User: One residue stands out on this target, a PAS domain S-box protein from Cyanophyceae: a helix lysine beside an exposed tyrosine. What is the antibody that faces it?

Model: An Fv with a heavy and a light chain. The structures and the binding outcomes discussed here are all computed by a predictive model, not measured, so real binding remains unknown.

Target sequence: MVQIKNAVKDLAEIERIFFARSRELILEQQKAFVWFQRQTQELEACLDAATEAIARFDADLRYLYVNPIAERVLGKTRADLLGKTVTETSSGSIGLSWEKYLRLTFATAQEQEIEFEFETQFGVRFYQAWLVPELVTNNKPMSVIVISRDLTGTKQLKRQHTQLLASQETYSSRS
Starting antibody, heavy then light chain: VH: QVQLVQSGAEVKKPGASVKVSCKASGYTFTSYDMHWVRQAPGQGLEWMGEINPDPGMRNYNEKFKSRVTMTRDTSTSTVYMELSSLRSEDTAVYYCARDEEERGLVLWGQGTTVTVSS VL: DIQMTQSPSSLSASVGDRVTITCRASQGIDDKLAWYQQKPGKAPKLLIYSASSLHTGVPSRFSGSGSGTDFTFTISSLQPEDIATYYCQQLFVPPWTFGQGTKLEIK

Structure prediction before any mutation:
């Protein structure tokens, strides 16, 4: 009688310990998932708040990410771009030109910096872009991030400053 | 006939700018990238940069990036290279050359001599 | 940047001689190498692309070989019209650097 009662008590204690441990593991997994979700959301908010156009591409040149600035510059939504290639989403030579530099960045695992001008609905705009390889293993990047900055305003200010200096020089020469 | 014809020789003072033109004929201008290569007297060839005529993508040698601007006019099939803040070391022959991808630079202009002196 | 080192910097040879010029890249460039000939006062002329492929209209006495970092350009039987400066250029990654050149003269 006493032996059986102690054995049943021992089994109940073992089951209680396993159940408590199962709950702890589930809660730890939930905490890790919430932490990971928060880190992802914070990163996206940081990229979405950026003032430069940002896009990321996989090794097949498919869009992995675009920020709101990039959506505006491209005239396409994130939903229209994600999973599609740069040549599927950009017409003619524009898509082929981006493909050239994306492939070069993937092939060499070296950052590329280019400048370009682009006809937009608001006129010709000037851009500077950096193509940066990410998560390189055995000289093979897993992705490339493209950061593009509009230089049109900066180029206009530099032109105005240069013209002002030239006017001062011309006046001094006449004196 | 397929050719690249460059603008004539230039003599400039230090601190000035020069803009060299390269007019393409006999082929589809927008199908090929254009390179600029210079050669100082008695020296070797130096790559300055490249421009894609459509949509105007440019890649500059870091050495010149702060002073060089490459542009194009697709209506006249012409590329331009402008080098600012000229120094005596910029005295050279400047060539345009058509990119033939894996073949490299097959079609070259005749060269434009730029002399920078006081 | 990939540095291209040519050897020798100058060379004298007799008509009919076999001439060899080498080009060494500071890192691997696969077969992405071109060889150019430049005569005084003229634009460079492409001879060889992809390390070993002869450009259209170039005489068969010109040849190239190599891959990776070490490349060789050969004239099997030197002719008087081959007096020029020769350049290699890597086409692997920008900037598309040239070698410093090899000046070839007749003895």
């Amino acid at each position: 009688m006493v032996q059986i009662k102690n054995a049943v008590k021992d089994l109940a204690e073992i089951e209680r310990i396993f159940f408590a441990r199962s709950r702890e593991l589930i809660l730890e997994q939930q905490k890790a998932f919430v932490w990971f979700q928060r880190q992802t959301q914070e990163l996206e908010a940081c990229l979405d708040a950026a003032t430069e156009a940002i896009a990321r591409f996989d090794a097949d040149l498919r869009y992995l990410y675009v920020n709101p600035i990039a959506e505006r510059v491209l005239g396409k939504t994130r939903a229209d771009l994600l999973g599609k290639t740069v040549t599927e989403t950009s017409s003619g030579s524009i898509g082929l030109s981006w493909e050239k530099y994306l492939r070069l960045t993937f092939a060499t695992a070296q950052e590329q910096e280019i400048e370009f001008e682009f006809e937009t609905q608001f006129g010709v705009r000037f851009y500077q872009a950096w193509l940066v390889p990410e998560l390189v293993t055995n000289n093979k990047p897993m992705s490339v991030i493209v950061i593009s900055r509009d230089l049109t305003g900066t180029k206009q200010l530099k032109r105005q400053h240069t013209q002002l200096l030239a006017s001062q020089e011309t006046y001094s020469s006449r004196s | 006939q397929v050719q690249l014809v460059q603008s004539g020789a230039e003599v400039k003072k230090p601190g000035a700018s020069v803009k060299v033109s390269c007019k393409a004929s006999g082929y589809t201008f927008t199908s090929y990238d254009m390179h600029w290569v210079r050669q100082a007297p008695g020296q070797g060839l130096e790559w300055m940069g490249e421009i894609n005529p459509d949509p105007g993508m440019r890649n500059y040698n870091e050495k010149f990036k702060s002073r060089v601007t490459m542009t194009r006019d697709t209506s006249t099939s012409t590329v331009y290279m402008e080098l600012s803040s000229l120094r005596s070391e910029d005295t050279a022959v400047y060539y345009c050359a058509r990119d033939e991808e894996e073949r490299g630079l097959v079609l070259w202009g005749q060269g434009t001599t730029v002399t920078v002196s006081s | 940047d990939i540095q291209m080192t040519q050897s020798p910097s100058s060379l004298s040879a007799s008509v009919g001689d076999r001439v060899t010029i080498t080009c060494r890249a500071s890192q691997g460039i696969d077969d992405k190498l071109a060889w150019y000939q430049q005569k005084p006062g003229k634009a460079p002329k492409l001879l060889i692309y992809s390390a070993s492929s002869l450009h259209t209209g170039v005489p068969s006495r010109f040849s190239g070989s190599g891959s990776g970092t070490d490349f060789t350009f050969t004239i099997s039987s030197l002719q008087p019209e081959d007096i020029a400066t020769y350049y290699c250029q890597q086409l692997f990654v920008p900037p598309w650097t040239f070698g410093q050149g090899t000046k070839l003269e007749i003895k």

Numbering is sequential along each chain. H: and L: mark antibody residues; residues without a prefix are the target's. The lysine is Lys100, modelled in salt bridges with H:Asp33 and H:Glu50. CDR-H2 also runs along helix residues Ser93, Ile94 and Ser97 and the acidic strand Glu113 to Glu117, while CDR-L3 sits near Leu104 and Thr108. The starting design is the first current lead.

User: Evaluate the effect on affinity of three edits together: asparagine in place of H:Pro55 and of H:Arg58, both in CDR-H2, and threonine in place of L:Phe92 in CDR-L3.

Model: No discernible effect on affinity is predicted, so the lead stays. H:Pro55 only packs against Ile94; asparagine keeps that and adds hydrogen bonds to Ser93 and Ser97. H:Asn58 keeps a backbone pairing with Glu115 but loses arginine's salt bridge with Glu117, and L:Thr92 has only slight contact where phenylalanine packed on Thr108. Gains and losses may cancel.

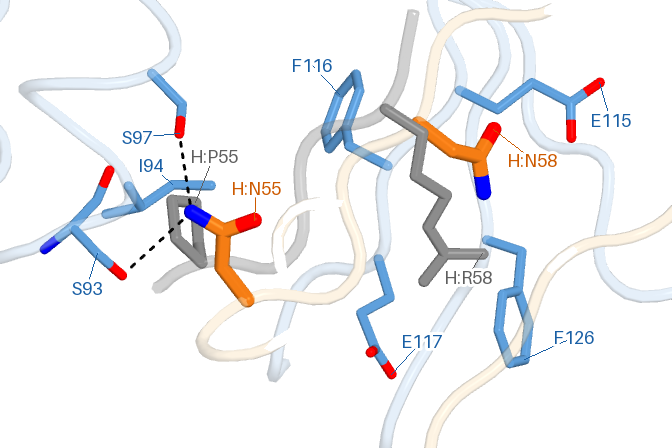
Asparagine in place of H:Pro55 and H:Arg58, with the old side chains gray, the new ones orange, and target residues Ser93, Ile94, Ser97, Glu115, Phe116, Glu117 and Phe126 blue. Dashes in these pictures mark polar contacts in a single prediction; the text goes by what most predictions agree on, which may be fewer bonds.

User: After valine replaces H:Pro55 on its own, does the antibody bind more or less avidly?

Model: Apparently neither; predicted binding looks unchanged, and the lead stays. Valine packs on Ser93 and Ile94, much as proline packs on Ile94. It swaps one nonpolar side chain for another, which probably explains the small effect.

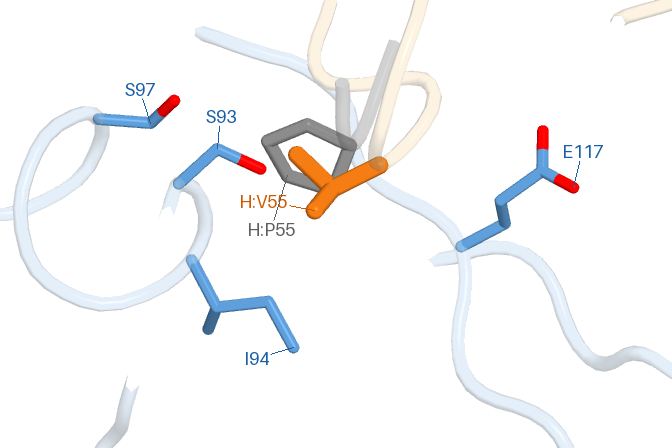
Valine in place of H:Pro55, near target residues Ser93, Ile94, Ser97 and Glu117.

User: Does asparagine in place of H:Pro55, alone, give the target a stronger partner than the current lead?

Model: Yes, a stronger partner is predicted, and this variant becomes the lead. H:Asn55 still packs on Ile94, and its side chain now hydrogen-bonds to Ser93, including the backbone, and to Ser97. A polar side chain likely suits these serines better than proline does. The earlier triple variant contained this edit, so its other two changes together probably offset the benefit.

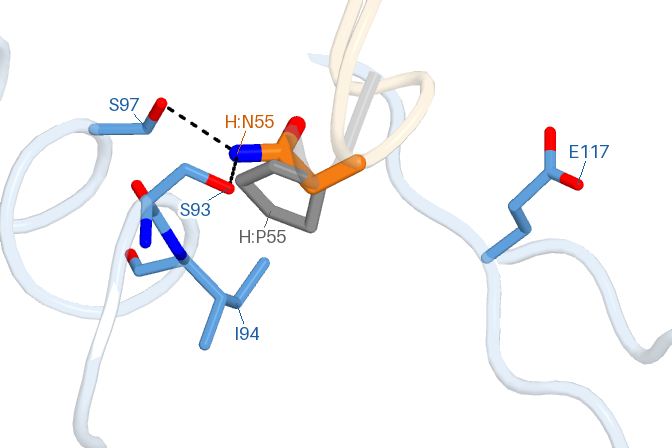
Asparagine in place of H:Pro55, near target residues Ser93, Ile94, Ser97 and Glu117.

User: Tell me whether this variant gains or loses affinity: leucine in place of H:Asp54, methionine in place of L:Phe92 and alanine in place of L:Pro94.

Model: It loses affinity, by a large margin in the prediction, and the lead stays. In the lead, H:Asp54 hydrogen-bonds to Ser93, L:Phe92 packs on Thr108, and L:Pro94 only grazes Gln112. The variant's placement is too uncertain to give new contacts. Leucine cannot replace aspartate's hydrogen bond, a plausible factor, but the three edits are not separated.

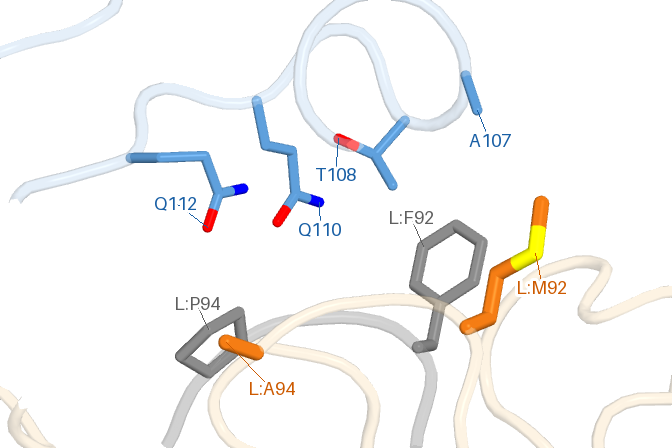
Methionine in place of L:Phe92 and alanine in place of L:Pro94, near target residues Ala107, Thr108, Gln110 and Gln112.

User: Can tyrosine in place of H:Glu50, leucine in place of H:Asp54 and isoleucine in place of L:Trp96 be regarded as beneficial for engagement?

Model: No, the combination is predicted to be strongly detrimental, and the lead stays. H:Glu50 pairs with Lys100, H:Asp54 bonds to Ser93, and L:Trp96 packs on Leu104. Again the new pose is unreliable. Two acidic side chains disappear, one of them facing a lysine, which may well matter, though the shares cannot be divided.

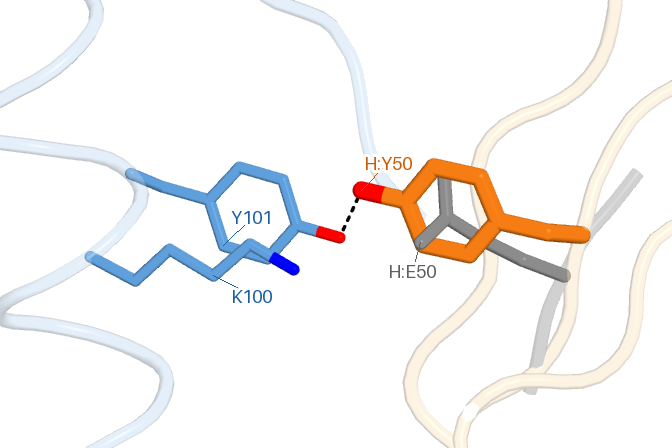
Tyrosine in place of H:Glu50, near target residues Lys100 and Tyr101.

User: Would phenylalanine in place of H:Glu50, lysine in place of H:Met57 and asparagine in place of L:Pro94 leave the target bound more firmly than the lead does?

Model: No, far less firmly, by prediction, and the lead stays. The phenylalanine has no charge to offer Lys100. H:Met57 lies against Ser97, Trp98, Tyr101, Ile114 and Phe116, a largely nonpolar patch where a charged lysine is probably unwelcome. L:Pro94 makes only slight contact with Gln112. No dependable new contacts exist to show which edit does the harm.

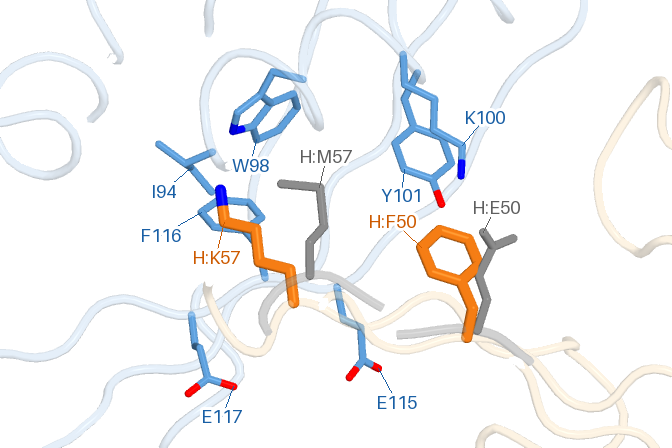
Lysine in place of H:Met57 and phenylalanine in place of H:Glu50, laid onto the earlier design's pose, near target residues Ile94, Trp98, Lys100, Tyr101, Glu115, Phe116 and Glu117.

User: Evaluate the effect of methionine in place of H:Asn55, leucine in place of H:Met57 and leucine in place of L:Val93.

Model: Affinity is predicted to decrease greatly, so the lead stays. Methionine cannot reproduce the side-chain hydrogen bonds of H:Asn55 to Ser93 and Ser97. H:Met57 has broad nonpolar contacts, whereas L:Val93 touches Gln110 and Gln112 only lightly. The variant's pose is not trustworthy, so the lost hydrogen bonds are a likely contribution, not a proven cause.

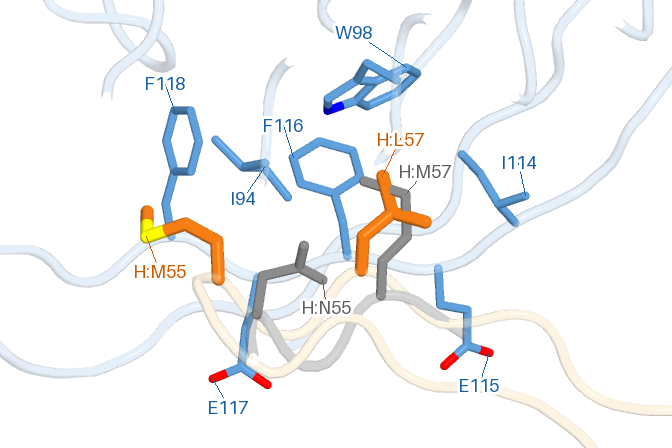
Leucine in place of H:Met57 and methionine in place of H:Asn55, near target residues Ile94, Trp98, Ile114, Glu115, Phe116, Glu117 and Phe118.

User: After asparagine replaces L:Pro94 alone, does the antibody bind more or less avidly?

Model: More avidly, it seems from the prediction, and this variant becomes the lead, keeping H:Asn55. L:Pro94 only skims Gln112; L:Asn94 packs on Leu104, while L:Trp96 gives up its own packing there. On the heavy chain, H:Arg58 gains a salt bridge with Glu115 and H:Asn59 a hydrogen bond to the backbone of Glu113. The added contacts probably outweigh the lost one. The same edit sat in the failed variant with H:Phe50 and H:Lys57, so those two changes are the likelier source of that failure.

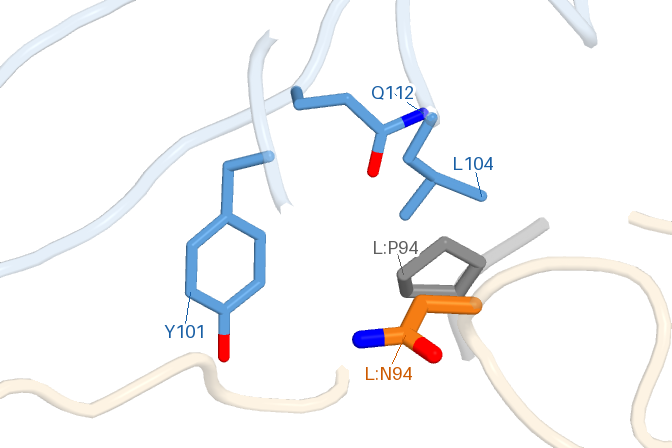
Asparagine in place of L:Pro94, near target residues Tyr101, Leu104 and Gln112.

User: Is lysine in place of L:Asp31, in CDR-L1, a stronger partner for the target than the current lead?

Model: No, an equivalent one is predicted, and the lead stays. Neither side chain has a lasting contact with the target, which fits the flat result even though the charge reverses. L:Val93 does lose its packing on Leu104.

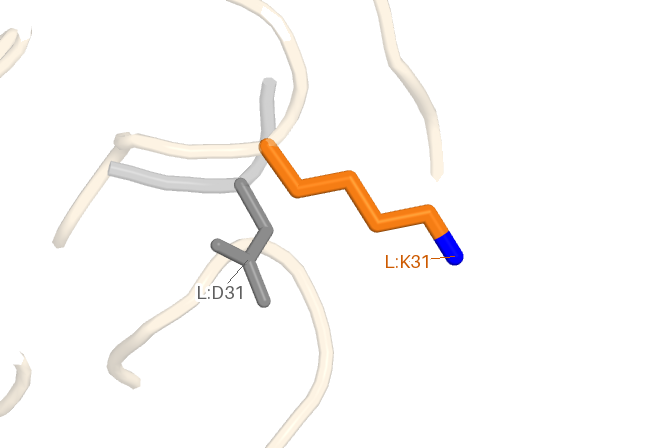
Lysine in place of L:Asp31, with no target residue close enough to be drawn.

User: Tell me whether lysine in place of L:Phe92 gains or loses affinity.

Model: Neither; affinity is predicted to be unchanged, and the lead stays. In this lead, L:Phe92 has only faint contact with Leu104, and lysine has the same. With so little contact at stake, the side chain's identity seems to matter little.

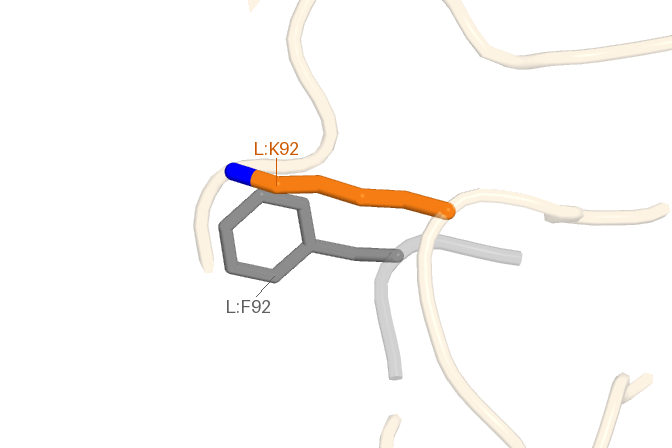
Lysine in place of L:Phe92, with no target residue close enough to be drawn.

User: Can serine in place of H:Asn55, asparagine in place of H:Arg58 and histidine in place of H:Asn59 be regarded as beneficial?

Model: No, together they are predicted to be highly detrimental, and the lead stays. H:Ser55 still reaches Ser93, Ile94 and Ser97, though its bond to Ser93 now comes from its backbone. H:His59 keeps the bond to the backbone of Glu113 and packs on Tyr101 and Ile114. The clearest loss is H:Arg58's salt bridges with Glu115 and Glu117, which neutral asparagine cannot make. That may contribute, but the edits are not isolated.

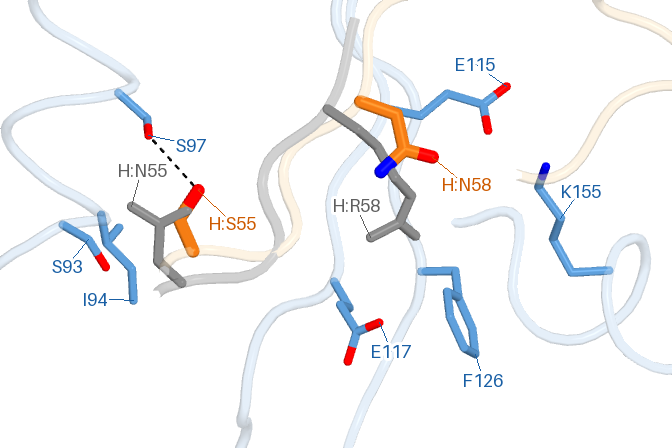
Serine in place of H:Asn55 and asparagine in place of H:Arg58, near target residues Ser93, Ile94, Ser97, Glu115, Glu117, Phe126 and Lys155.

User: Does glutamine in place of L:Asn94 leave the target bound more firmly than the lead does?

Model: No, less firmly, by prediction, and the lead stays. Glutamine still packs on Leu104. Elsewhere, H:Asn59 exchanges its bond to the backbone of Glu113 for packing on Ile114. These contacts do not clearly explain the drop; glutamine's extra length may fit less well.

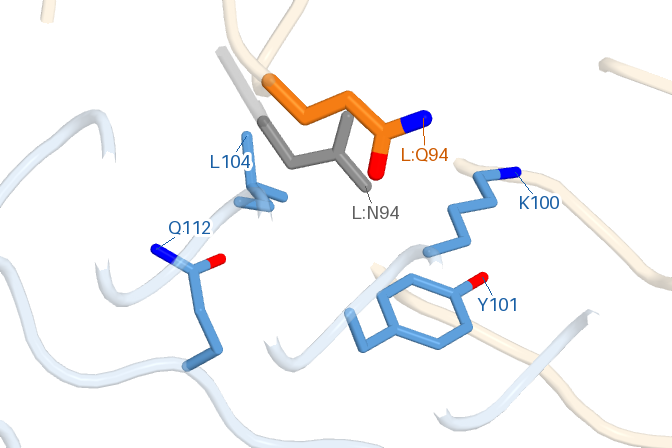
Glutamine in place of L:Asn94, near target residues Lys100, Tyr101, Leu104 and Gln112.

User: Evaluate the effect of tyrosine in place of H:Glu50 as a single edit.

Model: Affinity is predicted to decrease by a large margin, so the lead stays. H:Glu50 forms a salt bridge with Lys100 and a hydrogen bond to Tyr101. Tyrosine keeps a bond to Tyr101 and packs on it, but has no negative charge for Lys100, the likely reason for the loss. H:Arg58 also loses its salt bridge with Glu115. Here the harm belongs to one edit.

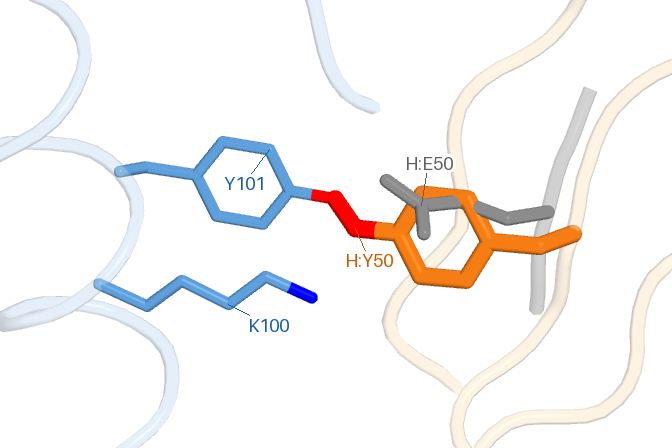
Tyrosine in place of H:Glu50 as a single edit, near target residues Lys100 and Tyr101.

User: After aspartate replaces H:Asn59, is binding more or less avid?

Model: Less avid, it seems from the prediction, and the lead stays. H:Asp59 packs on Tyr101 and Ile114 but loses asparagine's bond to the backbone of Glu113. It also puts negative charge near an acidic strand, so repulsion is a reasonable inference.

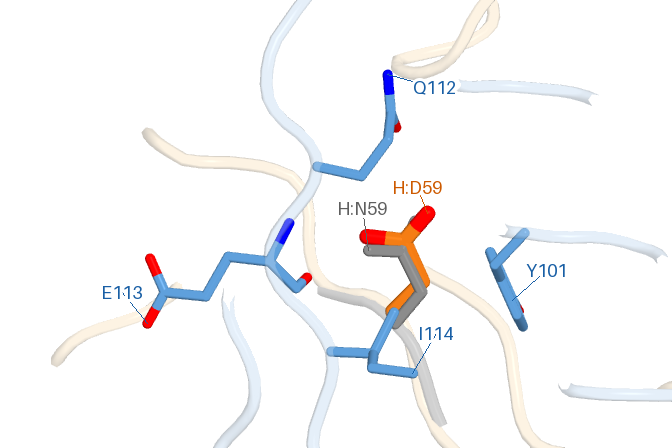
Aspartate in place of H:Asn59, near target residues Tyr101, Gln112, Glu113 and Ile114.

User: Do alanine in place of H:Glu50, histidine in place of H:Asn55 and methionine in place of H:Gly56 make a stronger partner than the lead?

Model: No, a much weaker one is predicted, and the lead stays. H:Ala50 has no steady contact with the target, so the Lys100 salt bridge is gone. H:His55 retains a bond to Ser97 but not those to Ser93, and H:Met56 packs on Glu117 while H:Arg58 and H:Arg72 lose their salt bridges with it. Losing the charge at H:50 probably counts, given the single tyrosine edit, but the other two changes remain unseparated.

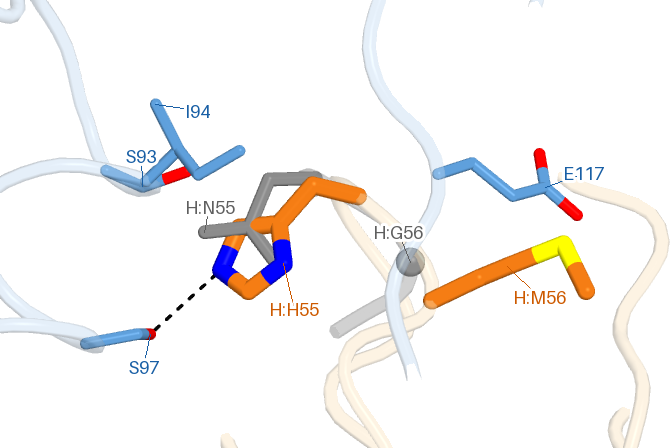
Histidine in place of H:Asn55 and methionine in place of H:Gly56, near target residues Ser93, Ile94, Ser97 and Glu117.

User: Tell me whether leucine in place of H:Asn59 gains or loses affinity.

Model: Neither; affinity is predicted to be unchanged, and the lead stays. Leucine gives up the bond to the backbone of Glu113 but packs on Tyr101 and Ile114. Nonpolar contact may compensate. That bond therefore seems dispensable, which makes aspartate's charge the likelier problem at this position.

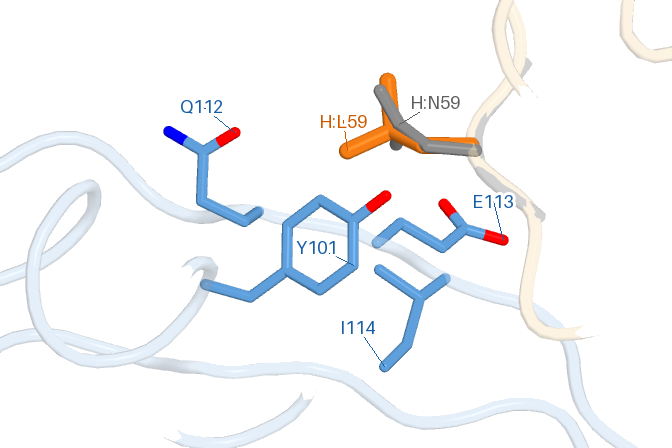
Leucine in place of H:Asn59, near target residues Tyr101, Gln112, Glu113 and Ile114.

User: Can serine in place of H:Gly56, with aspartate in place of both H:Glu100 and H:Leu105 in CDR-H3, be regarded as beneficial?

Model: Yes, the combination is predicted to be beneficial, and it becomes the lead. H:Gly56 scarcely meets Glu115 and Glu117; H:Ser56 packs on Glu117 and its side chain hydrogen-bonds to that residue's backbone. The two CDR-H3 positions have no steady target contact before or after. The serine offers the only visible explanation, but no variant isolates it.

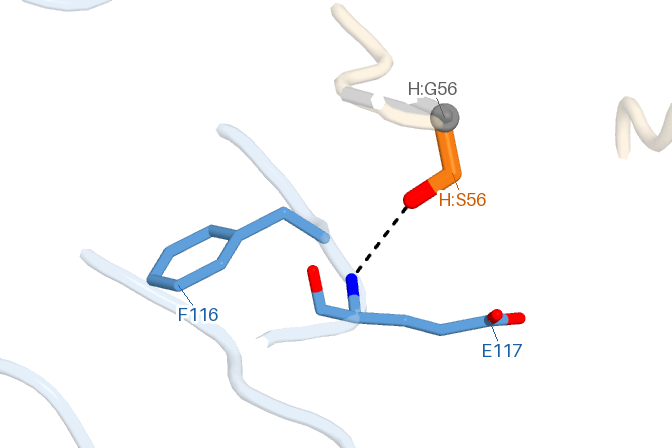
Serine in place of H:Gly56, near target residues Phe116 and Glu117.

User: Which design is the overall best, and what does it carry?

Model: This latest lead, predicted to bind far better than the starting antibody. It carries H:Asn55, H:Ser56, H:Asp100, H:Asp105 and L:Asn94.

Final antibody, heavy then light chain: VH: QVQLVQSGAEVKKPGASVKVSCKASGYTFTSYDMHWVRQAPGQGLEWMGEINPDNSMRNYNEKFKSRVTMTRDTSTSTVYMELSSLRSEDTAVYYCARDDEERGDVLWGQGTTVTVSS VL: DIQMTQSPSSLSASVGDRVTITCRASQGIDDKLAWYQQKPGKAPKLLIYSASSLHTGVPSRFSGSGSGTDFTFTISSLQPEDIATYYCQQLFVNPWTFGQGTKLEIK

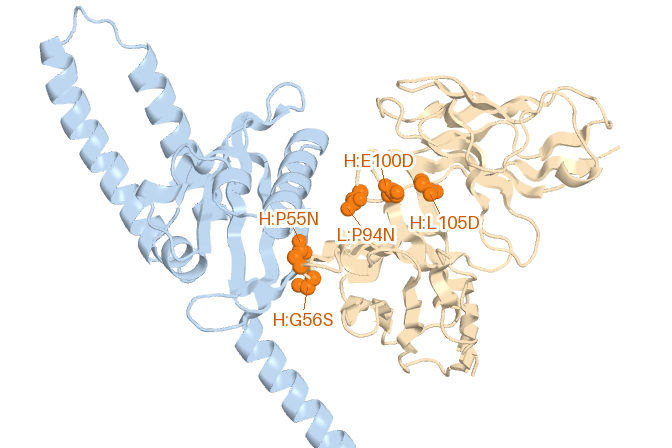
The whole final complex, with the target pale blue, the antibody pale orange, and the side chains that differ from the start shown as orange spheres.

User: What does this target want from a binder?

Model: The predictions favor a heavy-chain-led interface matched to the target's charges. At H:50, keep an acid for Lys100; tyrosine alone is costly, and every variant lacking the glutamate fares far worse. H:Asp33 shares that lysine but is untested.

Along the helix, favor asparagine at H:55 to bond with Ser93 and Ser97; proline and valine rank lower. Keep H:Asp54 and the nonpolar H:Met57 as cautious choices, since their replacements fail only in combinations.

Facing the acidic strand, a positive side chain at H:58 looks sensible, though its loss is never tested alone. H:59 accepts asparagine or leucine, but avoid aspartate. A small polar serine at H:56 is promising, not proven.

On the light chain, favor asparagine at L:94 over proline or glutamine. L:31 and L:92 tolerate lysine, so they offer little leverage. Above all, avoid removing the negative charge that faces Lys100 or adding more beside the strand's glutamates.